# Tuning an antibody Fv against a DUF3775 protein

The target is a DUF3775 domain-containing protein from Rhodobacterales: MTELAIPPHALRRMIEQLRTLSVADTPSEDAGHDMRRGELQAEIEALDRDQQHELVALLWLGRGDFTDDEWEDAVALARERHVGPCFDYVMSHPMAADELAAGLEEIGHDDVLSDVSR

The starting Fv, numbered sequentially along each chain: VH: EVQLVESGGGLVQPGGSLRLSCAASGFEFEKNYMNWVRQAPGKGLEWVSYITKRTGFTYYADSVKGRFTISRDNAKNSLYLQMNSLRAEDTAVYYCARDNYLSNKGRTTKTIDYWGQGTLVTVSS VL: DIVMTQSPLSLPVTPGEPASISCRSSQSFLDIAGRKRIDWYLQKPGQSPQLLIYLASIRASGVPDRFSGSGSGTDFTLKISRVEAEDVGVYYCMQSFSWYTFGQGTRLEIK

Computed backbone of the complex, before any changes:
């Protein structure tokens, strides 16, 4: 089983936050939407560099760009090519919540997902 | 030999429900994500939904979200699509499709690599 | 949402001649991981779709080498160097960066 530097509770929370933002997808959102977006940004920005590279690698596994035995290659590529704020990259993925969840399944961390809303 | 055999199609009135099944054989079903893709008569292909392998997380096209439910039973090598609140625009052949890893020269992708024969759903009053 | 636009929609071809099918996406795909997630499918008359090309340019198992795929950015092309009668059917491109979106299809026919 691959060991993650990102704490499981942070991953569950980020996935839930991403799904909540996806459900409220109208641009005429109130201050509540702006606050929830800012909370997710703060959560991702609190991750250290290694944790942010893991987050990007999880997205890529969920997309199907890497298999579970290519995890270290995905993390290394995220380190090499990751530019700009990690939050902006995550939000550029309209399926980010689903991709993170799928990535966790690919590396055998299904237990992180036990409480996540589908 | 890989086989995907869909069943459960038929004629149904608008607002009705129908459940499609797909029997899989010739591969390790529990190791693959699975999809439903539909094709309205004389029209092109439209992806409908897919389901992950172990956790069973589900994803839907906006056109069917809230009305359709994909599910799987790995012990029975079976994929299902529960279709509720059916509309005329849901009339189509529904294909069961396997999502599989393909690699060439160190480059990997996961994509639909095998399709069943399809089952026809007609929504008409 | 990503729209995939194919041209031409109808392609009559004389046997033995080349054919070319264009697929254009409404947005450029972000490919930091180095994957051009554009696939091509062939649906022969009365049959289910079959995978032809994946990652824009790689032939699926059993696909003859007269088929080739290329492209980058928003523009992708499927080429058949010498069309044969068995190549008749509808060709679809598909993007898999964000959900799955198919082009509208190109019907290839022998004239």
């Amino acid at each position: 089983m691959t060991e993650l530097a990102i704490p499981p509770h942070a991953l569950r929370r980020m996935i839930e936050q991403l799904r909540t933002l996806s459900v409220a997808d109208t641009p005429s959102e109130d201050a509540g939407h702006d606050m929830r977006r800012g909370e997710l940004q703060a959560e991702i920005e609190a991750l250290d560099r290694d944790q942010q590279h893991e987050l990007v690698a999880l997205l890529w596994l969920g997309r199907g760009d890497f298999t579970d035995d290519e995890w270290e290659d995905a993390v290394a590529l995220a380190r090499e090519r990751h530019v700009g704020p990690c939050f902006d990259y995550v939000m550029s993925h309209p399926m980010a919540a689903d991709e993170l969840a799928a990535g966790l399944e690919e590396i055998g961390h299904d237990d992180v997902l036990s409480d996540v809303s589908r | 030999e890989v086989q995907l055999v869909e069943s459960g199609g038929g004629l149904v009135q608008p607002g009705g429900s129908l459940r499609l099944s797909c029997a899989a054989s010739g591969f390790e079903f529990e190791k693959n994500y699975m999809n439903w893709v539909r094709q309205a008569p004389g029209k092109g292909l439209e992806w409908v939904s897919y389901i992950t392998k172990r956790t069973g997380f589900t994803y839907y096209a906006d056109s069917v979200k809230g009305r359709f439910t994909i599910s799987r039973d790995n012990a029975k090598n079976s994929l299902y699509l529960q279709m509720n609140s059916l509309r005329a625009e849901d009339t189509a052949v529904y294909y069961c499709a396997r999502d599989n890893y393909l690699s060439n020269k160190g480059r990997t992708t996961k994509t639909i690599d095998y399709w069943g024969q399809g089952t026809l759903v007609t929504v008409s009053s | 949402d990503i729209v995939m636009t194919q041209s031409p929609l109808s392609l009559p071809v004389t046997p033995g001649e080349p054919a070319s099918i264009s697929c254009r996406s409404s947005q450029s795909f972000l490919d930091i991981a180095g994957r051009k997630r554009i696939d091509w499918y062939l649906q022969k008359p009365g049959q289910s779709p079959q995978l032809l090309i994946y990652l824009a340019s790689i032939r699926a198992s059993g696909v003859p080498d007269r088929f080739s795929g290329s492209g980058s950015g928003t523009d992708f092309t499927l080429k058949i160097s010498r069309v044969e009668a068995e190549d008749v059917g509808v060709y679809y491109c598909m993007q898999s960066f964000s959900w799955y979106t198919f082009g509208q299809g190109t019907r290839l026919e022998i004239k």

All structures and effects on binding here are computed predictions, not measurements.

## 1. VL S98→G

Q: What does VL S98→G do in CDR-L3?

A: Predicted affinity falls sharply. Serine only grazes target P94 and M95, yet with glycine the complex cannot be modelled reliably. Such faint contacts do not explain the loss, though glycine may loosen the loop. The starting design stays.

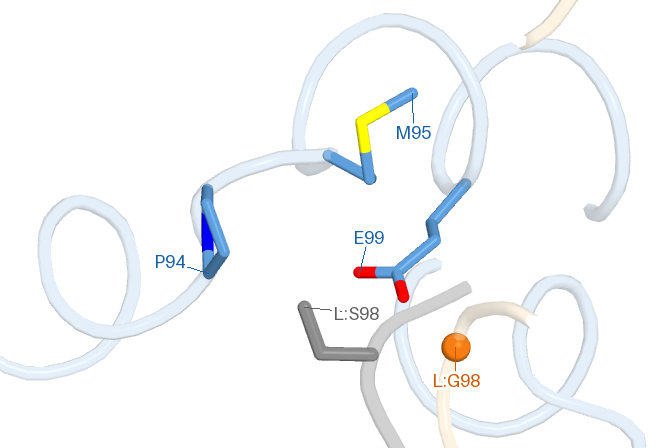
VL S98→G beside target P94, M95 and E99, with the old side chain gray, the new one orange and the target blue. The close-ups each come from a single predicted structure, whose polar contacts are dashed; the text follows the consensus of the predictions, so the two can differ.

## 2. VH T52→S + K53→F + R54→K + VL R37→E

Q: How does VH T52→S + K53→F + R54→K + VL R37→E fare?

A: It is far inferior by the score and is dropped. VH T52 hydrogen-bonds to target E105, while VH K53, VH R54 and VL R37 form salt bridges with target E106, D110 and D65, respectively. The variant has no dependable pose. Losing positive charge against these acids is a plausible cause, but no single mutation can be blamed.

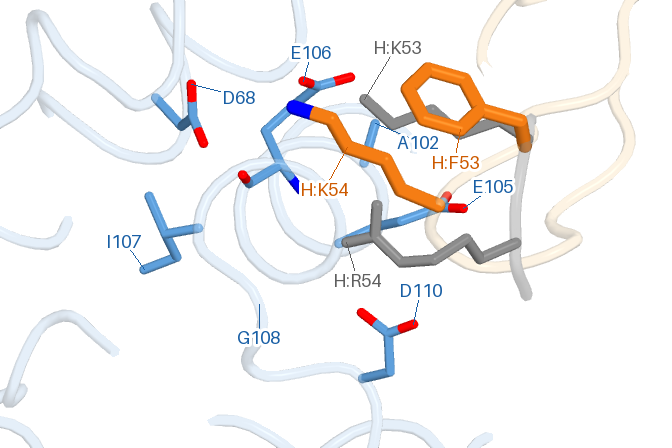
VH R54→K and K53→F, laid onto the earlier pose, near target E105, E106 and D110.

## 3. VH G56→Y + T109→V + VL A33→P + W99→A

Q: What follows from VH G56→Y + T109→V + VL A33→P + W99→A?

A: Predicted affinity rises, and this becomes the best design so far. VL P33 meets target R81 where alanine met W60, and VL A99 still reaches target M95. VH Y56 loses glycine's backbone hydrogen bond to target R118, and VH V109, like threonine, only skims target G64. Nearby, VH T55 and F57 gain contact with target L113 and V116, respectively. That hydrophobic burial may help, but the mutations cannot be credited separately.

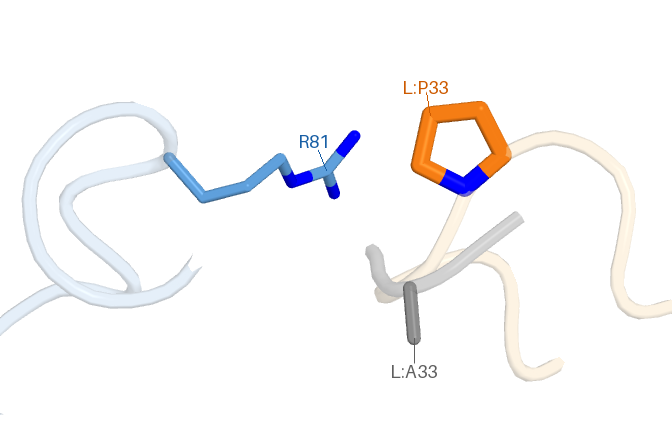
VL A33→P beside target R81, with the old binder laid onto the new pose.

## 4. VH R54→K + T108→S + VL D31→T + I32→L

Q: Does VH R54→K + T108→S + VL D31→T + I32→L help?

A: It is predicted to impair binding and is not kept. VL D31 forms a salt bridge with target R63 and hydrogen bonds to R81 and Y89, whereas neutral threonine holds no lasting contact. VH S108 loses the hydrogen bond to target E70, and VH K54 loses one to the target E105 backbone. VL L32 still lies against target W60. The combined polar losses probably account for the decline.

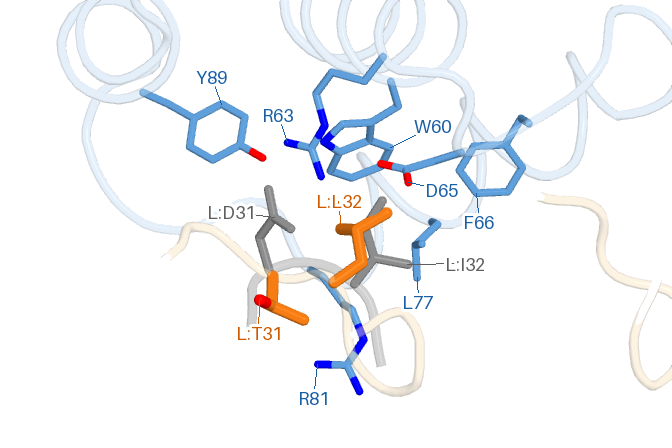
VL I32→L and D31→T among target W60, R63, R81 and Y89.

## 5. VH Y33→W + VL S98→V

Q: What is the effect of VH Y33→W + VL S98→V?

A: The pair is expected to enhance affinity greatly, giving a new best design so far. In CDR-H1, VH W33 trades tyrosine's hydrogen bonds to target E105 and E106 for contact with A102. VL V98 sits against target P94 and M95, which serine only grazed. Both put nonpolar surface against nonpolar residues, a likely source of the gain, though their shares are unknown.

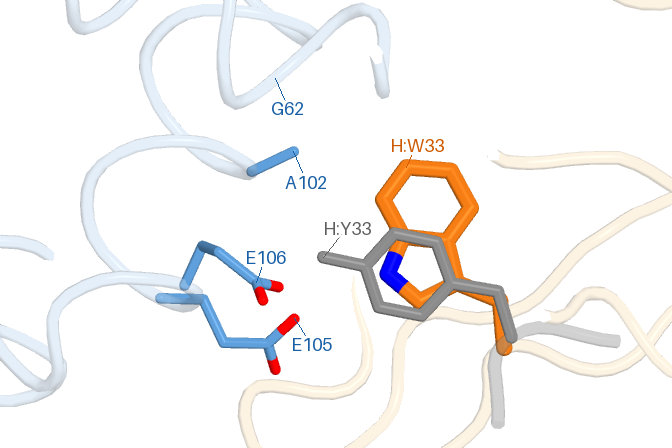
VH Y33→W near target A102, E105 and E106.

## 6. VH Y101→H

Q: How does CDR-H3 respond to VH Y101→H?

A: Predicted affinity falls, so tyrosine stays. Both rings touch target G64 and T67, but only tyrosine also contacts and hydrogen-bonds to target E106. Histidine is apparently too short to span the two patches.

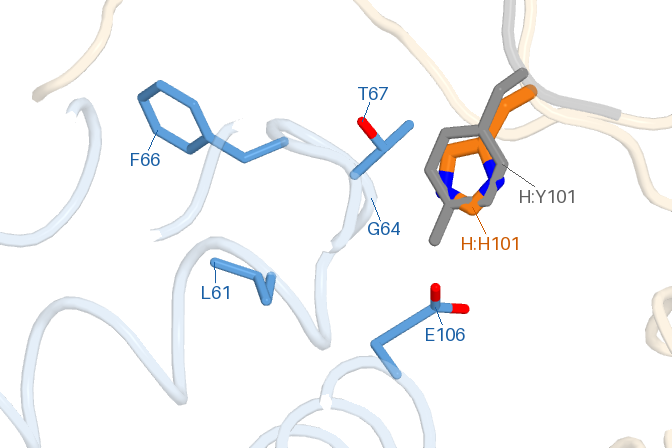
VH Y101→H with target G64, T67 and E106.

## 7. VH K110→R

Q: Does VH K110→R, also in CDR-H3, make a difference?

A: It is predicted to improve binding and is carried forward. Arginine keeps lysine's contact and backbone-to-backbone hydrogen bond with target G64, and adds a hydrogen bond to the target G62 backbone. Its longer, forked side chain probably suits that carbonyl better. VL D31 also hydrogen-bonds to target Y89 in this model.

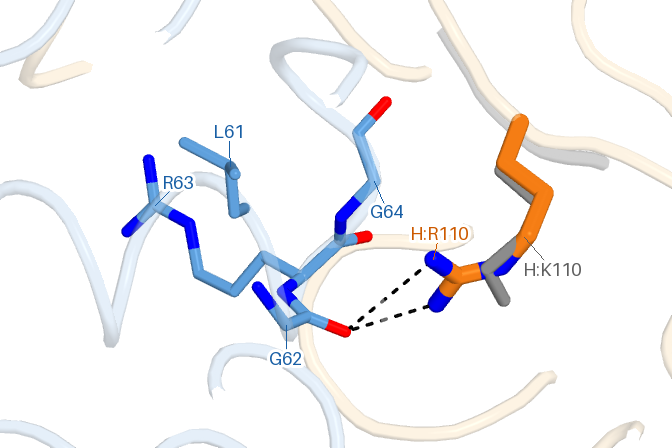
VH K110→R beside target G62, R63 and G64.

## 8. VH S103→P

Q: What happens with VH S103→P in the same loop?

A: The variant is far inferior by the score and is set aside. Neither residue has a persistent target contact, so the effect is presumably indirect. VH R107 gains contact with target F66 and E70 while VH Y101 loses target G64, suggesting that proline's rigid backbone reshapes CDR-H3.

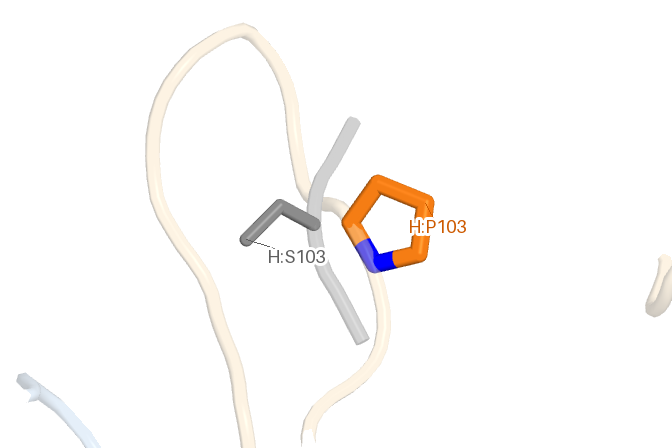
VH S103→P, with no target residue near enough to draw.

## 9. VH T55→R + Y56→E + VL P33→Q + V98→M

Q: Where does VH T55→R + Y56→E + VL P33→Q + V98→M lead?

A: Predicted affinity falls steeply, and the variant is discarded. Its pose is too uncertain to read. It replaces VH T55, which hydrogen-bonds to target E105 and R118, and VL V98, which covers target P94 and M95. Longer side chains may not fit there, although VH Y56 and VL P33 could matter despite making little or no contact.

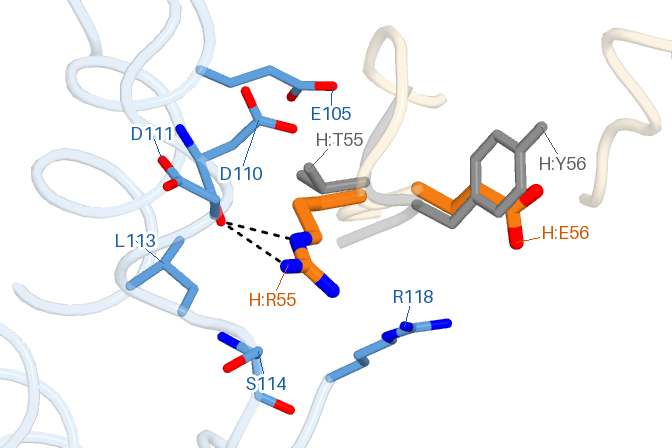
VH T55→R and Y56→E near target E105, D110, L113 and R118.

## 10. VH T52→S + T108→S

Q: What comes of removing methyl groups through VH T52→S + T108→S?

A: This is expected to reduce affinity, so both threonines stay. VH S52 keeps the hydrogen bond to target E105, and VH S108 the one to target E70. However, VH T55 stops hydrogen-bonding to target E105, and VH Y50 loses target M95. Threonine's branch may help hold one or both loops in shape.

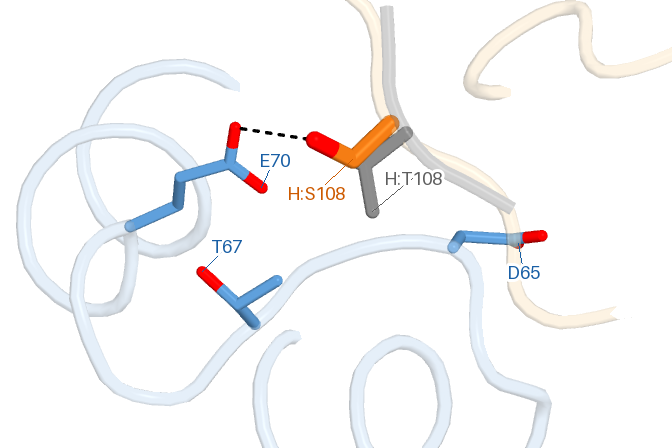
VH T108→S near target D65, T67 and E70.

## 11. VH R107→F + VL F97→L

Q: How does VH R107→F + VL F97→L compare?

A: Predicted affinity is about level, and neither mutation is adopted. VH position 107 makes no sustained contact with either side chain. VL L97 meets target R63, whereas phenylalanine brushed target E99, with no evident net benefit.

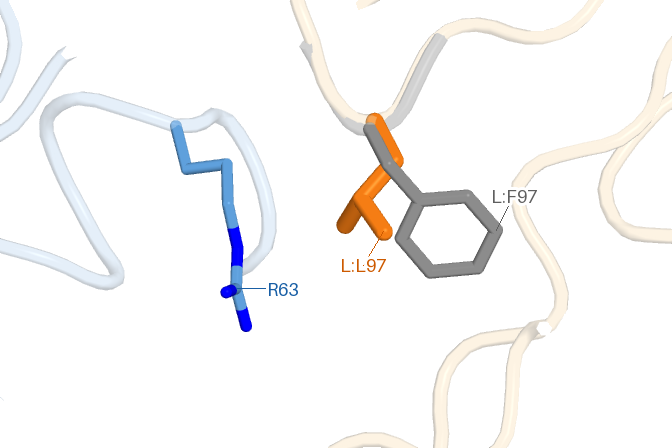
VL F97→L beside target R63.

## 12. VH R54→K

Q: What does VH R54→K do on its own in CDR-H2?

A: It is inferior by the score, so arginine stays. Lysine preserves the salt bridge with target D110 but loses the hydrogen bond to the target E105 backbone. Neighbouring VH T55 also loses its backbone hydrogen bond to target R118 and its contact with L113. Charge alone seems insufficient, since arginine can serve both an acid and a carbonyl.

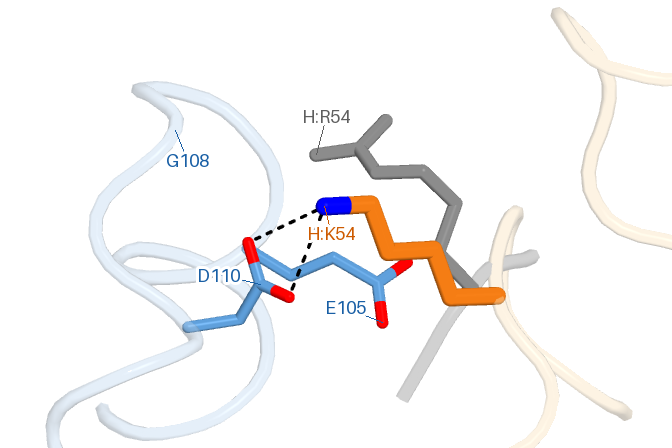
VH R54→K with target E105, G108 and D110.

## 13. VH R54→Y + R110→N + VL R37→A + V98→I

Q: What results from VH R54→Y + R110→N + VL R37→A + V98→I?

A: It is predicted to impair binding severely and is not retained. No trustworthy pose emerges. The replaced arginines bridge to target D110 and D65 and hydrogen-bond to the target backbone at G62, R63, G64 and E105. Their loss is a likely cause, though the bulkier VL I98 could contribute.

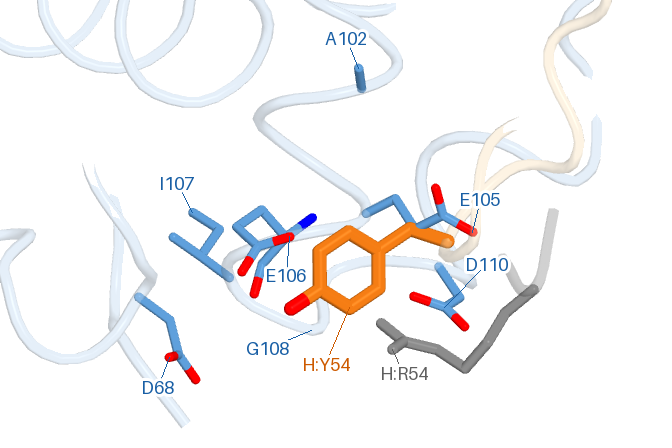
VH R54→Y, laid onto the earlier pose, near target E105, E106 and D110.

## 14. VH R107→F

Q: And VH R107→F alone?

A: Predicted affinity is essentially unchanged, and the best design so far stands. Neither side chain steadily engages the target, which probably explains the tolerance.

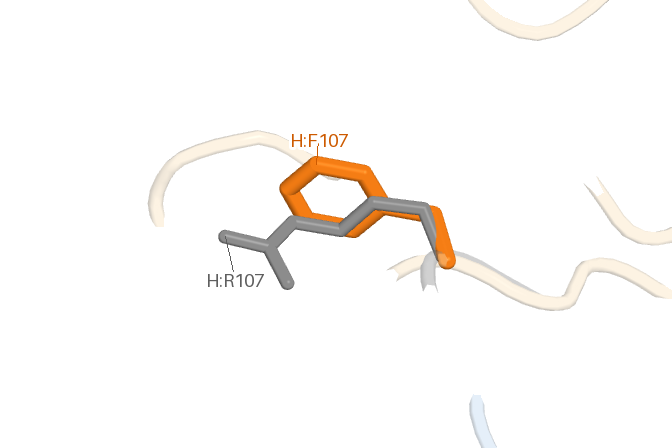
VH R107→F, with no target residue within drawing distance.

## The resulting design

The best overall is variant 7, far superior to the start by the score and with a confidently modelled interface. It carries VH Y33→W + G56→Y + T109→V + K110→R and VL A33→P + S98→V + W99→A.

Its sequence is: VH: EVQLVESGGGLVQPGGSLRLSCAASGFEFEKNWMNWVRQAPGKGLEWVSYITKRTYFTYYADSVKGRFTISRDNAKNSLYLQMNSLRAEDTAVYYCARDNYLSNKGRTVRTIDYWGQGTLVTVSS VL: DIVMTQSPLSLPVTPGEPASISCRSSQSFLDIPGRKRIDWYLQKPGQSPQLLIYLASIRASGVPDRFSGSGSGTDFTLKISRVEAEDVGVYYCMQSFVAYTFGQGTRLEIK

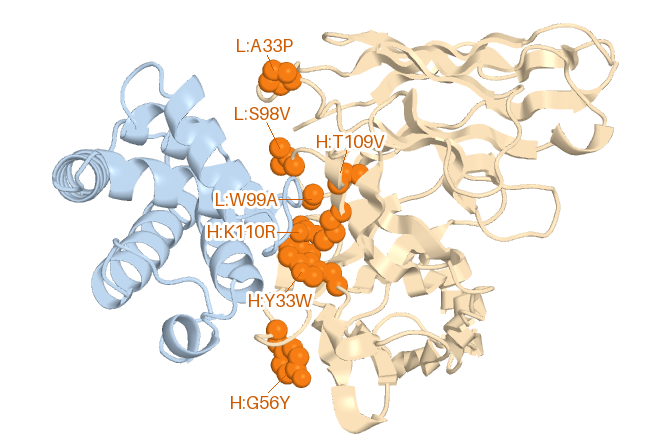
The final complex, with the target pale blue, the binder pale orange and the changed side chains as orange spheres.

## What this target wants

The predictions favor positive and hydrogen-bonding side chains against target E105, E106 and D110, supplied by VH T52, K53, R54, T55 and Y101. Around target G62 to D65, they favor arginines that reach the backbone: VH R110 and VL R35 and R37. VL D31 answers target R63 with a negative charge, and VH T108 offers a hydroxyl to target E70.

Nonpolar contacts complete the modelled interface: VH W33 on target A102, VH F57 on target L113 and V116, VL I32 on target W60, and VL V98 on target P94 and M95.

The predictions disfavor lysine at VH 54, histidine at VH 101, proline at VH 103, glycine at VL 98, and serine at VH 52 and 108 together. Combinations that strip the interface's positive charges also fare poorly, whereas VH 107 accepts either arginine or phenylalanine.